Substitutions in a minibinder against a tautomerase family protein

The target is a tautomerase family protein.

Target sequence: MPVVTVEWWSGSTVSARTEAVRAITDVVARAAHCPPEAVTVIIRDVDKSFWGKGGTLASEDHEAPSSQAHAARAILPDQL

Starting binder: GPIYTLTIGLDKNGKFKFSLERRDKDGKRRPRREFYSDNKRVDHYVIYADDDELVTEVIIRDKNNKIIQAFIVRIRFV

In silico complex, binder last:
Amino acid sequence: MPVVTVEWWSGSTVSARTEAVRAITDVVARAAHCPPEAVTVIIRDVDKSFWGKGGTLASEDHEAPSSQAHAARAILPDQL
Amino acid sequence: GPIYTLTIGLDKNGKFKFSLERRDKDGKRRPRREFYSDNKRVDHYVIYADDDELVTEVIIRDKNNKIIQAFIVRIRFV
């Protein structure tokens, strides 16, 4: 019985999730030669602050305000 | 067993389209990458593939190359 998991950035509507589930079920059932009812699709909304790539959170597309950057730099040596 | 490639596209109404294609025995099905809809680009990266499982990362970018959506899709066929 095929199992599909989808993690994606949060914000999808119920309609968008419904359409994704239907479309994925159709193509997977055909590829696996099974009835659609044998396909399980699990969708997980992931907030961007829990999504990391290349060492950076997706929520960090904008640079942090300077006050936060100054606090982080105060921990690190300024002179080498 | 057969190895598949997942493609996610956007139709003209912005709805997701999904397809699975078998790799040929000569091995050169071009991994599909970009389906555009209204100045959006969809990129696909195969993270892992064998005859039991397919893991694909999908990135959607706007006309300014900014990422506006990201997926991880894992299909276990068995």
């Amino acid at each position: 019985m095929p199992v599909v998991t989808v993690e994606w950035w949060s914000g999808s509507t119920v309609s968008a999730r419904t359409e994704a589930v239907r479309a994925i079920t159709d193509v997977v059932a055909r590829a696996a030669h099974c009835p659609p009812e044998a396909v399980t699709v699990i969708i997980r909304d992931v907030d961007k602050s829990f999504w990391g790539k290349g060492g950076t959170l997706a929520s960090e597309d904008h640079e942090a305000p300077s006050s936060q950057a100054h606090a982080a730099r105060a921990i690190l040596p300024d002179q080498l | 067993g057969p190895i598949y490639t997942l493609t996610i596209g956007l139709d003209k109404n912005g709805k997701f389209k999904f397809s699975l294609e078998r790799r040929d025995k000569d091995g050169k099905r071009r991994p599909r990458r970009e389906f555009y809809s209204d100045n959006k680009r969809v990129d696909h990266y195969v993270i892992y593939a064998d005859d039991d499982e397919l893991v694909t990362e999908v990135i959607i970018r706007d006309k300014n190359n900014k990422i506006i959506q990201a997926f991880i899709v894992r299909i276990r066929f068995v």

Every structure and binding outcome here is computed, and none is measured.

1. Problem: Binder Y4 hydrogen-bonds to the backbone of target A31, while Q69, I72 and I75 touch target W9, W51 and V4/V28, respectively. What does Y4->V/Q69->M/I72->Y/I75->L do? Solution: It is expected to hurt. The binder shifts, losing the hydrogen bonds from positions 4 and 69 and the contact with target V4. These losses probably outweigh new contacts at its tail.

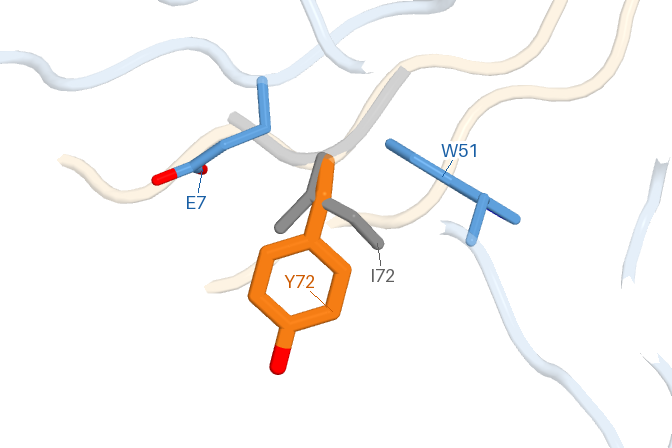
I72->Y near target E7 and W51, with the old binder overlaid on the new pose (old side chain gray, new orange, target blue). Each close-up shows one of several predicted models, with close polar atoms joined by dashes; the text counts only contacts that most of the models share.

2. Problem: Binder G9 has no stable target contact, and K15 forms a salt bridge with target E19. How does G9->E/K15->R fare? Solution: Predicted binding is about unchanged, and the starting design is kept. Arginine preserves the positive charge and the bridge, which may explain the tie.

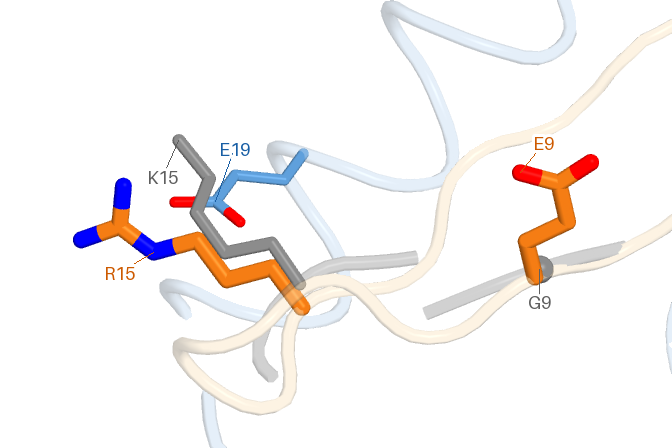
K15->R and G9->E, with target E19.

3. Problem: Binder F18 rests against A20, A23 and I24 on the target helix, and I72 against target W51. What follows from F18->I/I72->A? Solution: The pair is expected to reduce affinity. I18 trades target A20 for V27, A72 loses target W51, and binder A70 loses its backbone bond to target W9. The smaller side chains probably fill the interface less well.

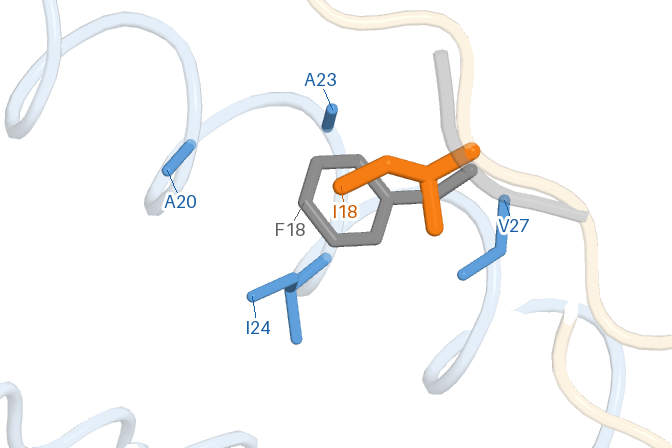
F18->I beside target A20, A23, I24 and V27.

4. Problem: Binder K15 and E57 pair with target E19 and K53, while V73 touches target V6 and I75 touches target V4 and V28. What about K15->Y/E57->Y/V73->S/I75->K? Solution: By the model, binding is far less likely. The binder cannot be placed reliably, plausibly because two charge pairs disappear and polar groups face nonpolar valines.

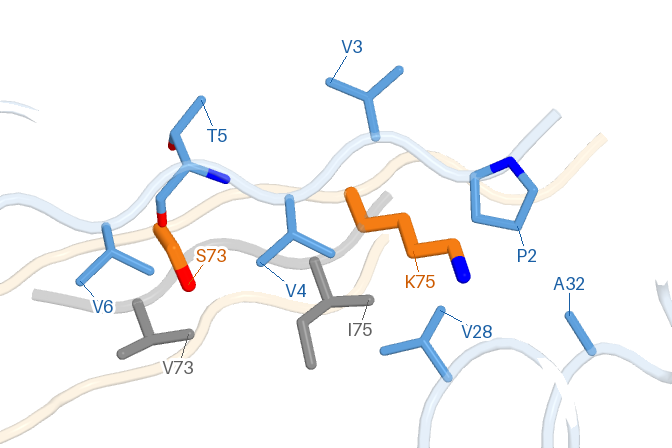
V73->S and I75->K overlaid on the earlier pose, near target V4, V6 and V28.

5. Problem: Binder Y4, L20 and I67 contact target A31, V27/V28 and W9, respectively, and V78 grazes target M1. How does Y4->I/L20->K/I67->M/V78->R compare? Solution: Lower affinity is expected. The binder moves, and I4 and K20 make no lasting contact, while M67 and R78 keep the old partners. Lysine's charge likely suits the helix valines poorly.

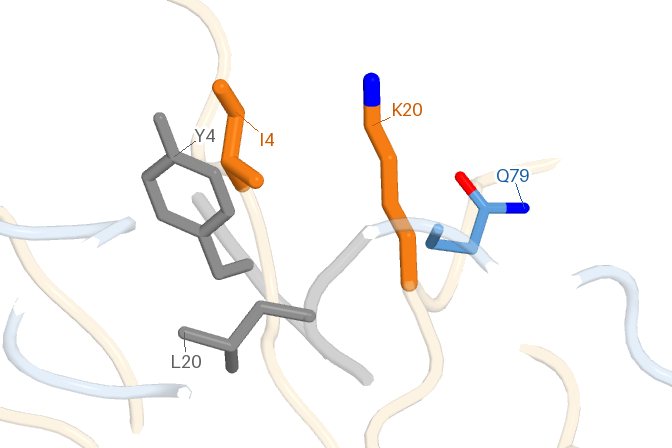
L20->K and Y4->I with target Q79, the old binder overlaid on the new pose.

6. Problem: Binder Y4 and F18 both lie against the target helix. What is the effect of Y4->V/F18->S? Solution: This is expected to hurt greatly. The binder shifts, V4 leaves target A31, S18 only brushes target A23 and V27, and the bridge to target E19 breaks. Removing both rings probably leaves too little nonpolar surface to hold the helix.

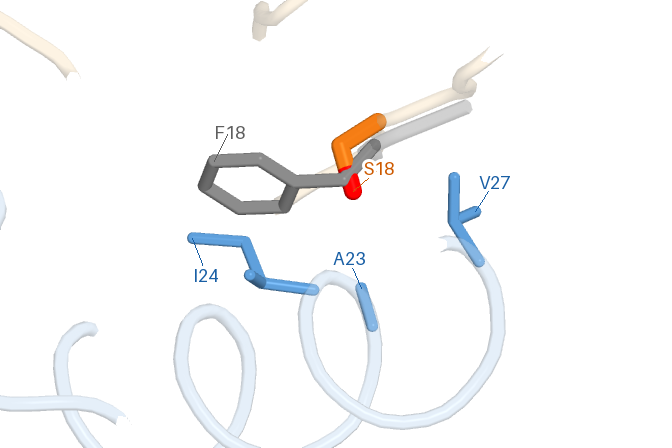
F18->S near target A23, I24 and V27, the old binder overlaid on the new pose.

7. Problem: Binder K15 pairs with target E19, F71 touches target W8, R76 shares a backbone bond with target V3, and D38 has no stable contact. What does K15->R/D38->N/F71->M/R76->E do? Solution: It is expected to enhance affinity and becomes the best design so far. M71 and E76 keep the old contacts, while R15 loses the bridge. Flexible methionine may fit the tryptophan better, but no substitution can be credited alone.

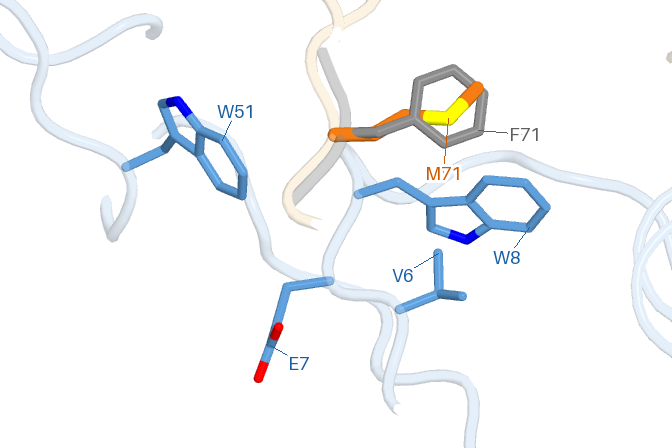
F71->M among target V6, E7, W8 and W51.

8. Problem: Binder L20 covers target V27 and V28, and E76 bonds through its backbone to target V3. How does L20->R/E76->L fare? Solution: The model makes binding less likely. L76 keeps its bond, but in a shifted pose R20 lies against target A31 and binder Y4 loses its hydrogen bond. Despite new contacts with target V27 and M1 elsewhere, charge at position 20 again seems unfavorable.

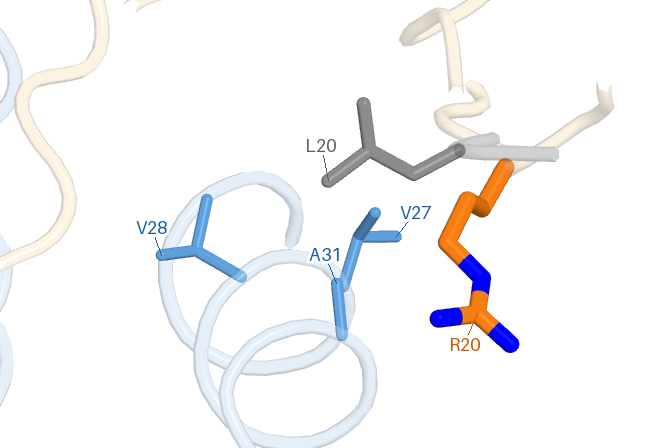
L20->R beside target V27, V28 and A31.

9. Problem: Binder Y4, E57, M71 and R74 contact target A31, K53, W8 and T5, respectively. What follows from Y4->K/E57->D/M71->N/R74->M? Solution: A large drop in affinity is expected. No reliable pose emerges, so the cause is uncertain, although lysine and asparagine are probably poor replacements for two packing side chains.

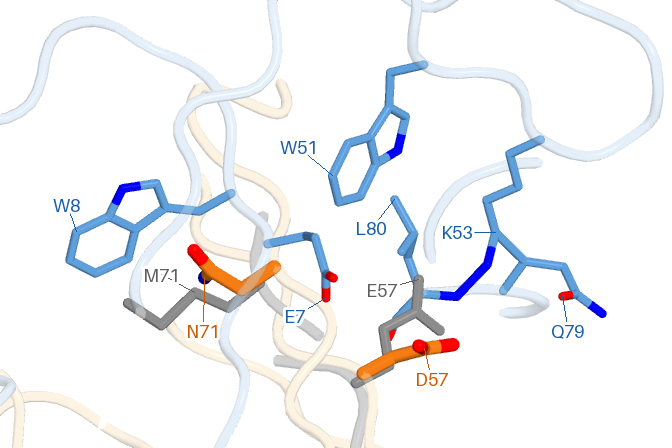
M71->N and E57->D near target W8, W51 and K53.

10. Problem: Binder N13 has no stable contact, and V78 grazes target M1. What about N13->K/V78->Q? Solution: The pair is expected to help, giving a new best design so far. Q78 forms a backbone bond with target M1, K13 stays free of the target, and binder Q69 stops packing against target W9. Longer strand pairing may contribute.

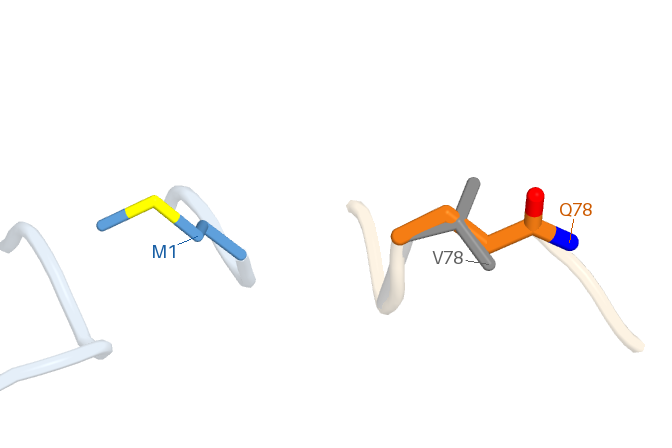
V78->Q beside target M1.

11. Problem: Binder F16 touches target W8, E76 bonds to target V3, and R32 and R61 lack stable contacts. How does F16->L/R32->S/R61->Y/E76->A compare? Solution: It is expected to reduce affinity. L16 and A76 keep the same partners, and binder Q69 regains packing against target W9, so the contacts do not explain the decline.

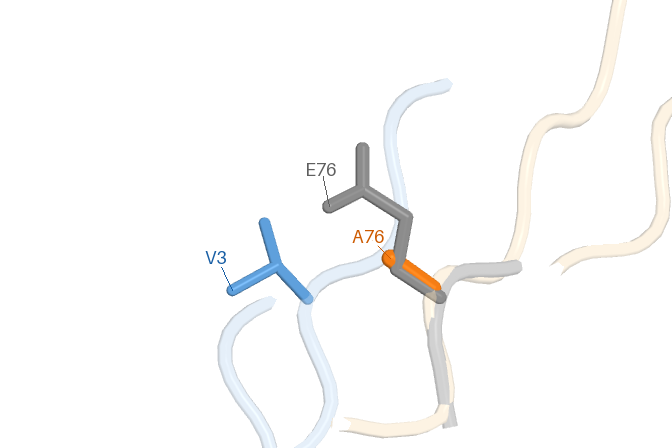
E76->A beside target V3.

12. Problem: Binder Y4 both packs against and hydrogen-bonds to target A31, while Y45 has no stable contact. What does Y4->W/Y45->E do? Solution: Little change in affinity is expected, and neither substitution is kept. W4 retains the packing without the bond, and E45 brushes target K53. An aromatic ring may be enough at position 4.

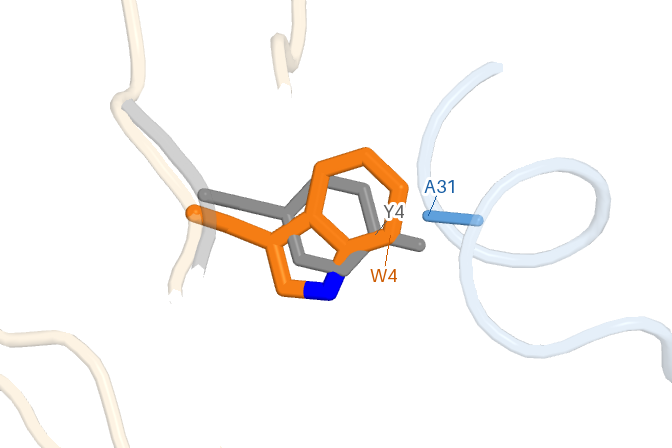
Y4->W beside target A31.

13. Problem: Binder I67 and Q69 contact target W9, while E76 and Q78 make backbone bonds with target V3 and M1. What is the effect of I67->P/Q69->D/E76->R/Q78->L? Solution: This set is expected to hurt. D69 bonds to target W8 instead of the W9 backbone, the other three keep their partners, and binder M71 gains target V6. Shorter, charged aspartate may be unable to replace glutamine's bond.

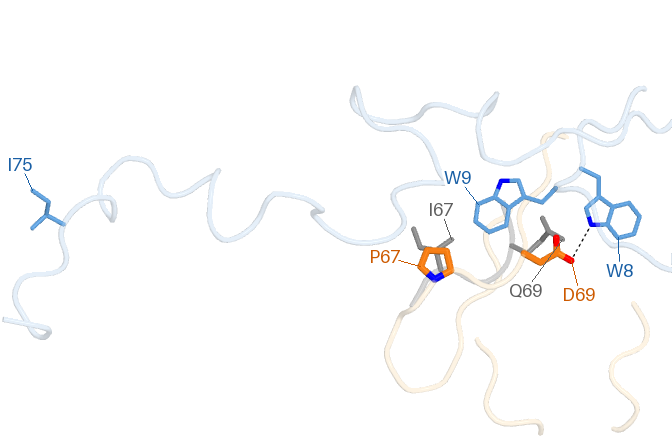
I67->P and Q69->D with target W8, W9 and I75.

14. Problem: Binder I68 grazes target W9, and Q78 bonds to target M1. How does I68->M/Q78->L fare? Solution: Binding is less likely, by the model. Both contacts persist, and binder Q69 again packs against target W9, leaving no clear cause. The chain end may prefer a polar side chain.

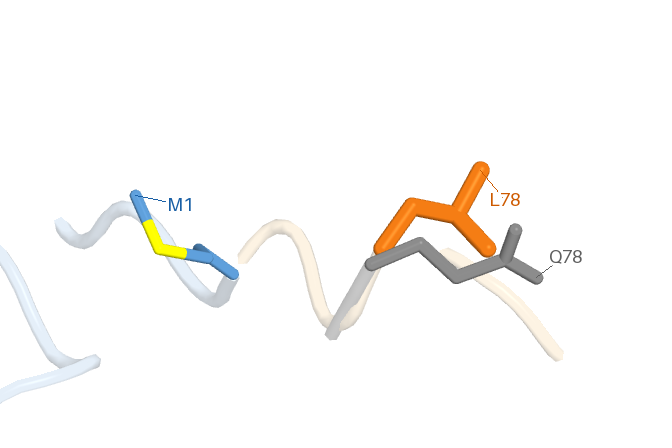
Q78->L beside target M1.

15. Problem: Binder E57 pairs with target K53, Q69 bonds to the backbone of target W9, and R30 and Y45 lack stable contacts. What follows from R30->G/Y45->I/E57->T/Q69->F? Solution: Affinity is expected to fall sharply. The model finds no dependable placement, perhaps because threonine cannot form the salt bridge and phenylalanine's ring cannot supply the hydrogen bond.

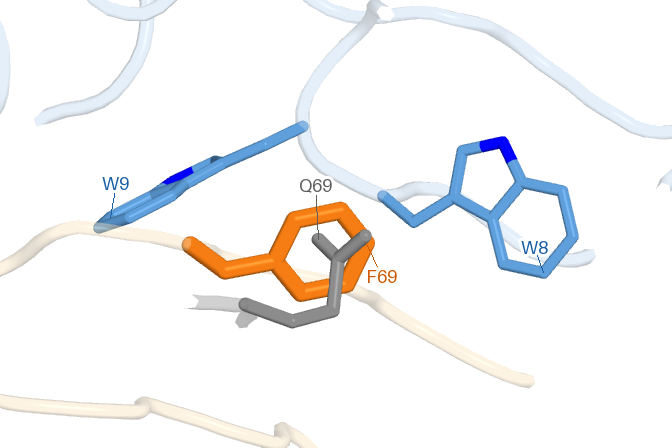
Q69->F overlaid on the earlier pose, near target W8 and W9.

16. Problem: Binder Y4 contacts target A31, and loop residue N65 has no stable contact. What about Y4->W/N65->G? Solution: The pair is expected to hurt. W4 packs without the hydrogen bond, and binder Q69 regains packing against target W9. Since trial 12 tolerates W4, glycine may be loosening the loop, though it is never tested alone.

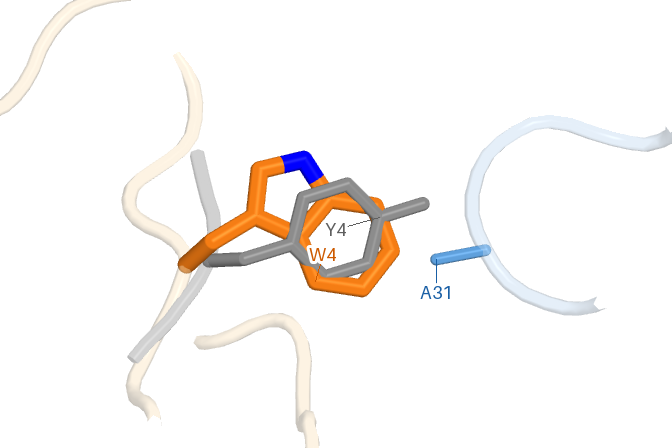
Y4->W next to target A31.

17. Problem: Binder M71 touches target W8, Q78 bonds to target M1, and binder P2 and L10 lack stable contacts. How does P2->A/L10->K/M71->F/Q78->V compare? Solution: By the model, it is much less likely to bind. F71 and V78 keep those contacts, but the binder shifts and Y4 loses its hydrogen bond. Restoring two starting residues may undo earlier gains, and K10 might disturb the binder's fold.

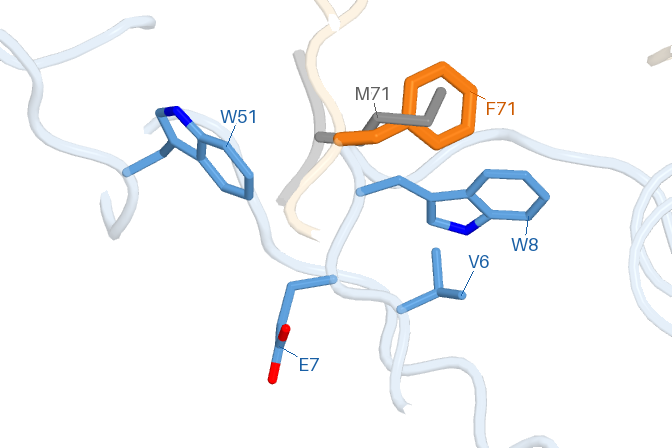
M71->F near target V6, E7, W8 and W51, the old binder overlaid on the new pose.

18. Problem: Binder S19 grazes target V27, and Q69 bonds to the backbone of target W9. What does S19->E/Q69->D do? Solution: Reduced affinity is expected. The pose changes, E19 still only brushes target V27, binder M71 gains target V6, and D69 switches to target W8. As in trial 13, losing glutamine's bond is a plausible cause.

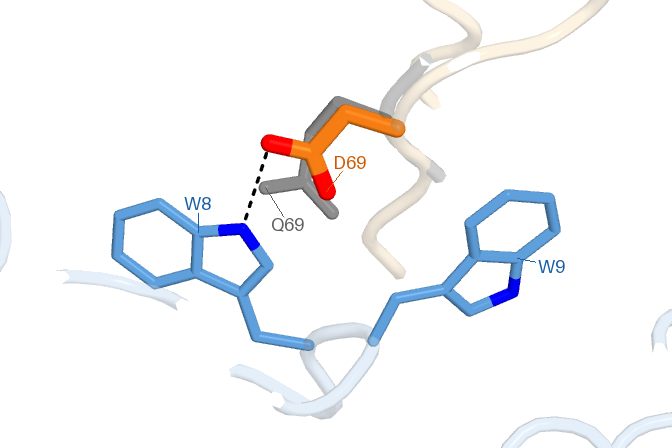
Q69->D near target W8 and W9, the old binder overlaid on the new pose.

The best design overall comes from trial 10. It carries N13->K/K15->R/D38->N/F71->M/R76->E/V78->Q, has a confidently modelled interface and is predicted to bind better than the start.

Final binder: GPIYTLTIGLDKKGRFKFSLERRDKDGKRRPRREFYSNNKRVDHYVIYADDDELVTEVIIRDKNNKIIQAMIVRIEFQ

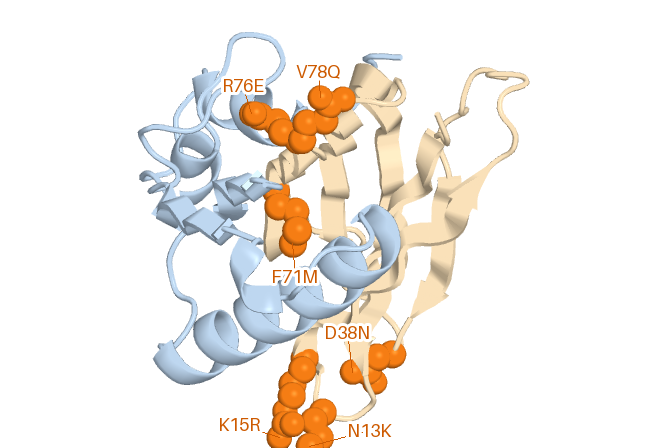
The final complex, with the target pale blue, the binder pale orange and the substituted side chains as orange spheres.

The predictions favor a binder strand whose backbone, at positions 70, 72, 74, 76 and 78, pairs with target W9, E7, T5, V3 and M1. Around it they favor nonpolar side chains: binder F16 and M71 against target W8, I67 and A70 against target W9, I72 against target W51, and V73 and I75 against target valines. The target helix appears best covered by an aromatic residue at binder position 4, phenylalanine at 18 and leucine at 20.

The favored polar residues are binder Q69 for the backbone of target W9, E57 for target K53, and Q78 at the chain end, while the bridge to target E19 seems dispensable. Because substitutions always come in groups, each preference is an inference, but the predictions argue against charge at binder positions 20 and 75, smaller side chains at 4 and 18, and replacing glutamine at 69 or 78.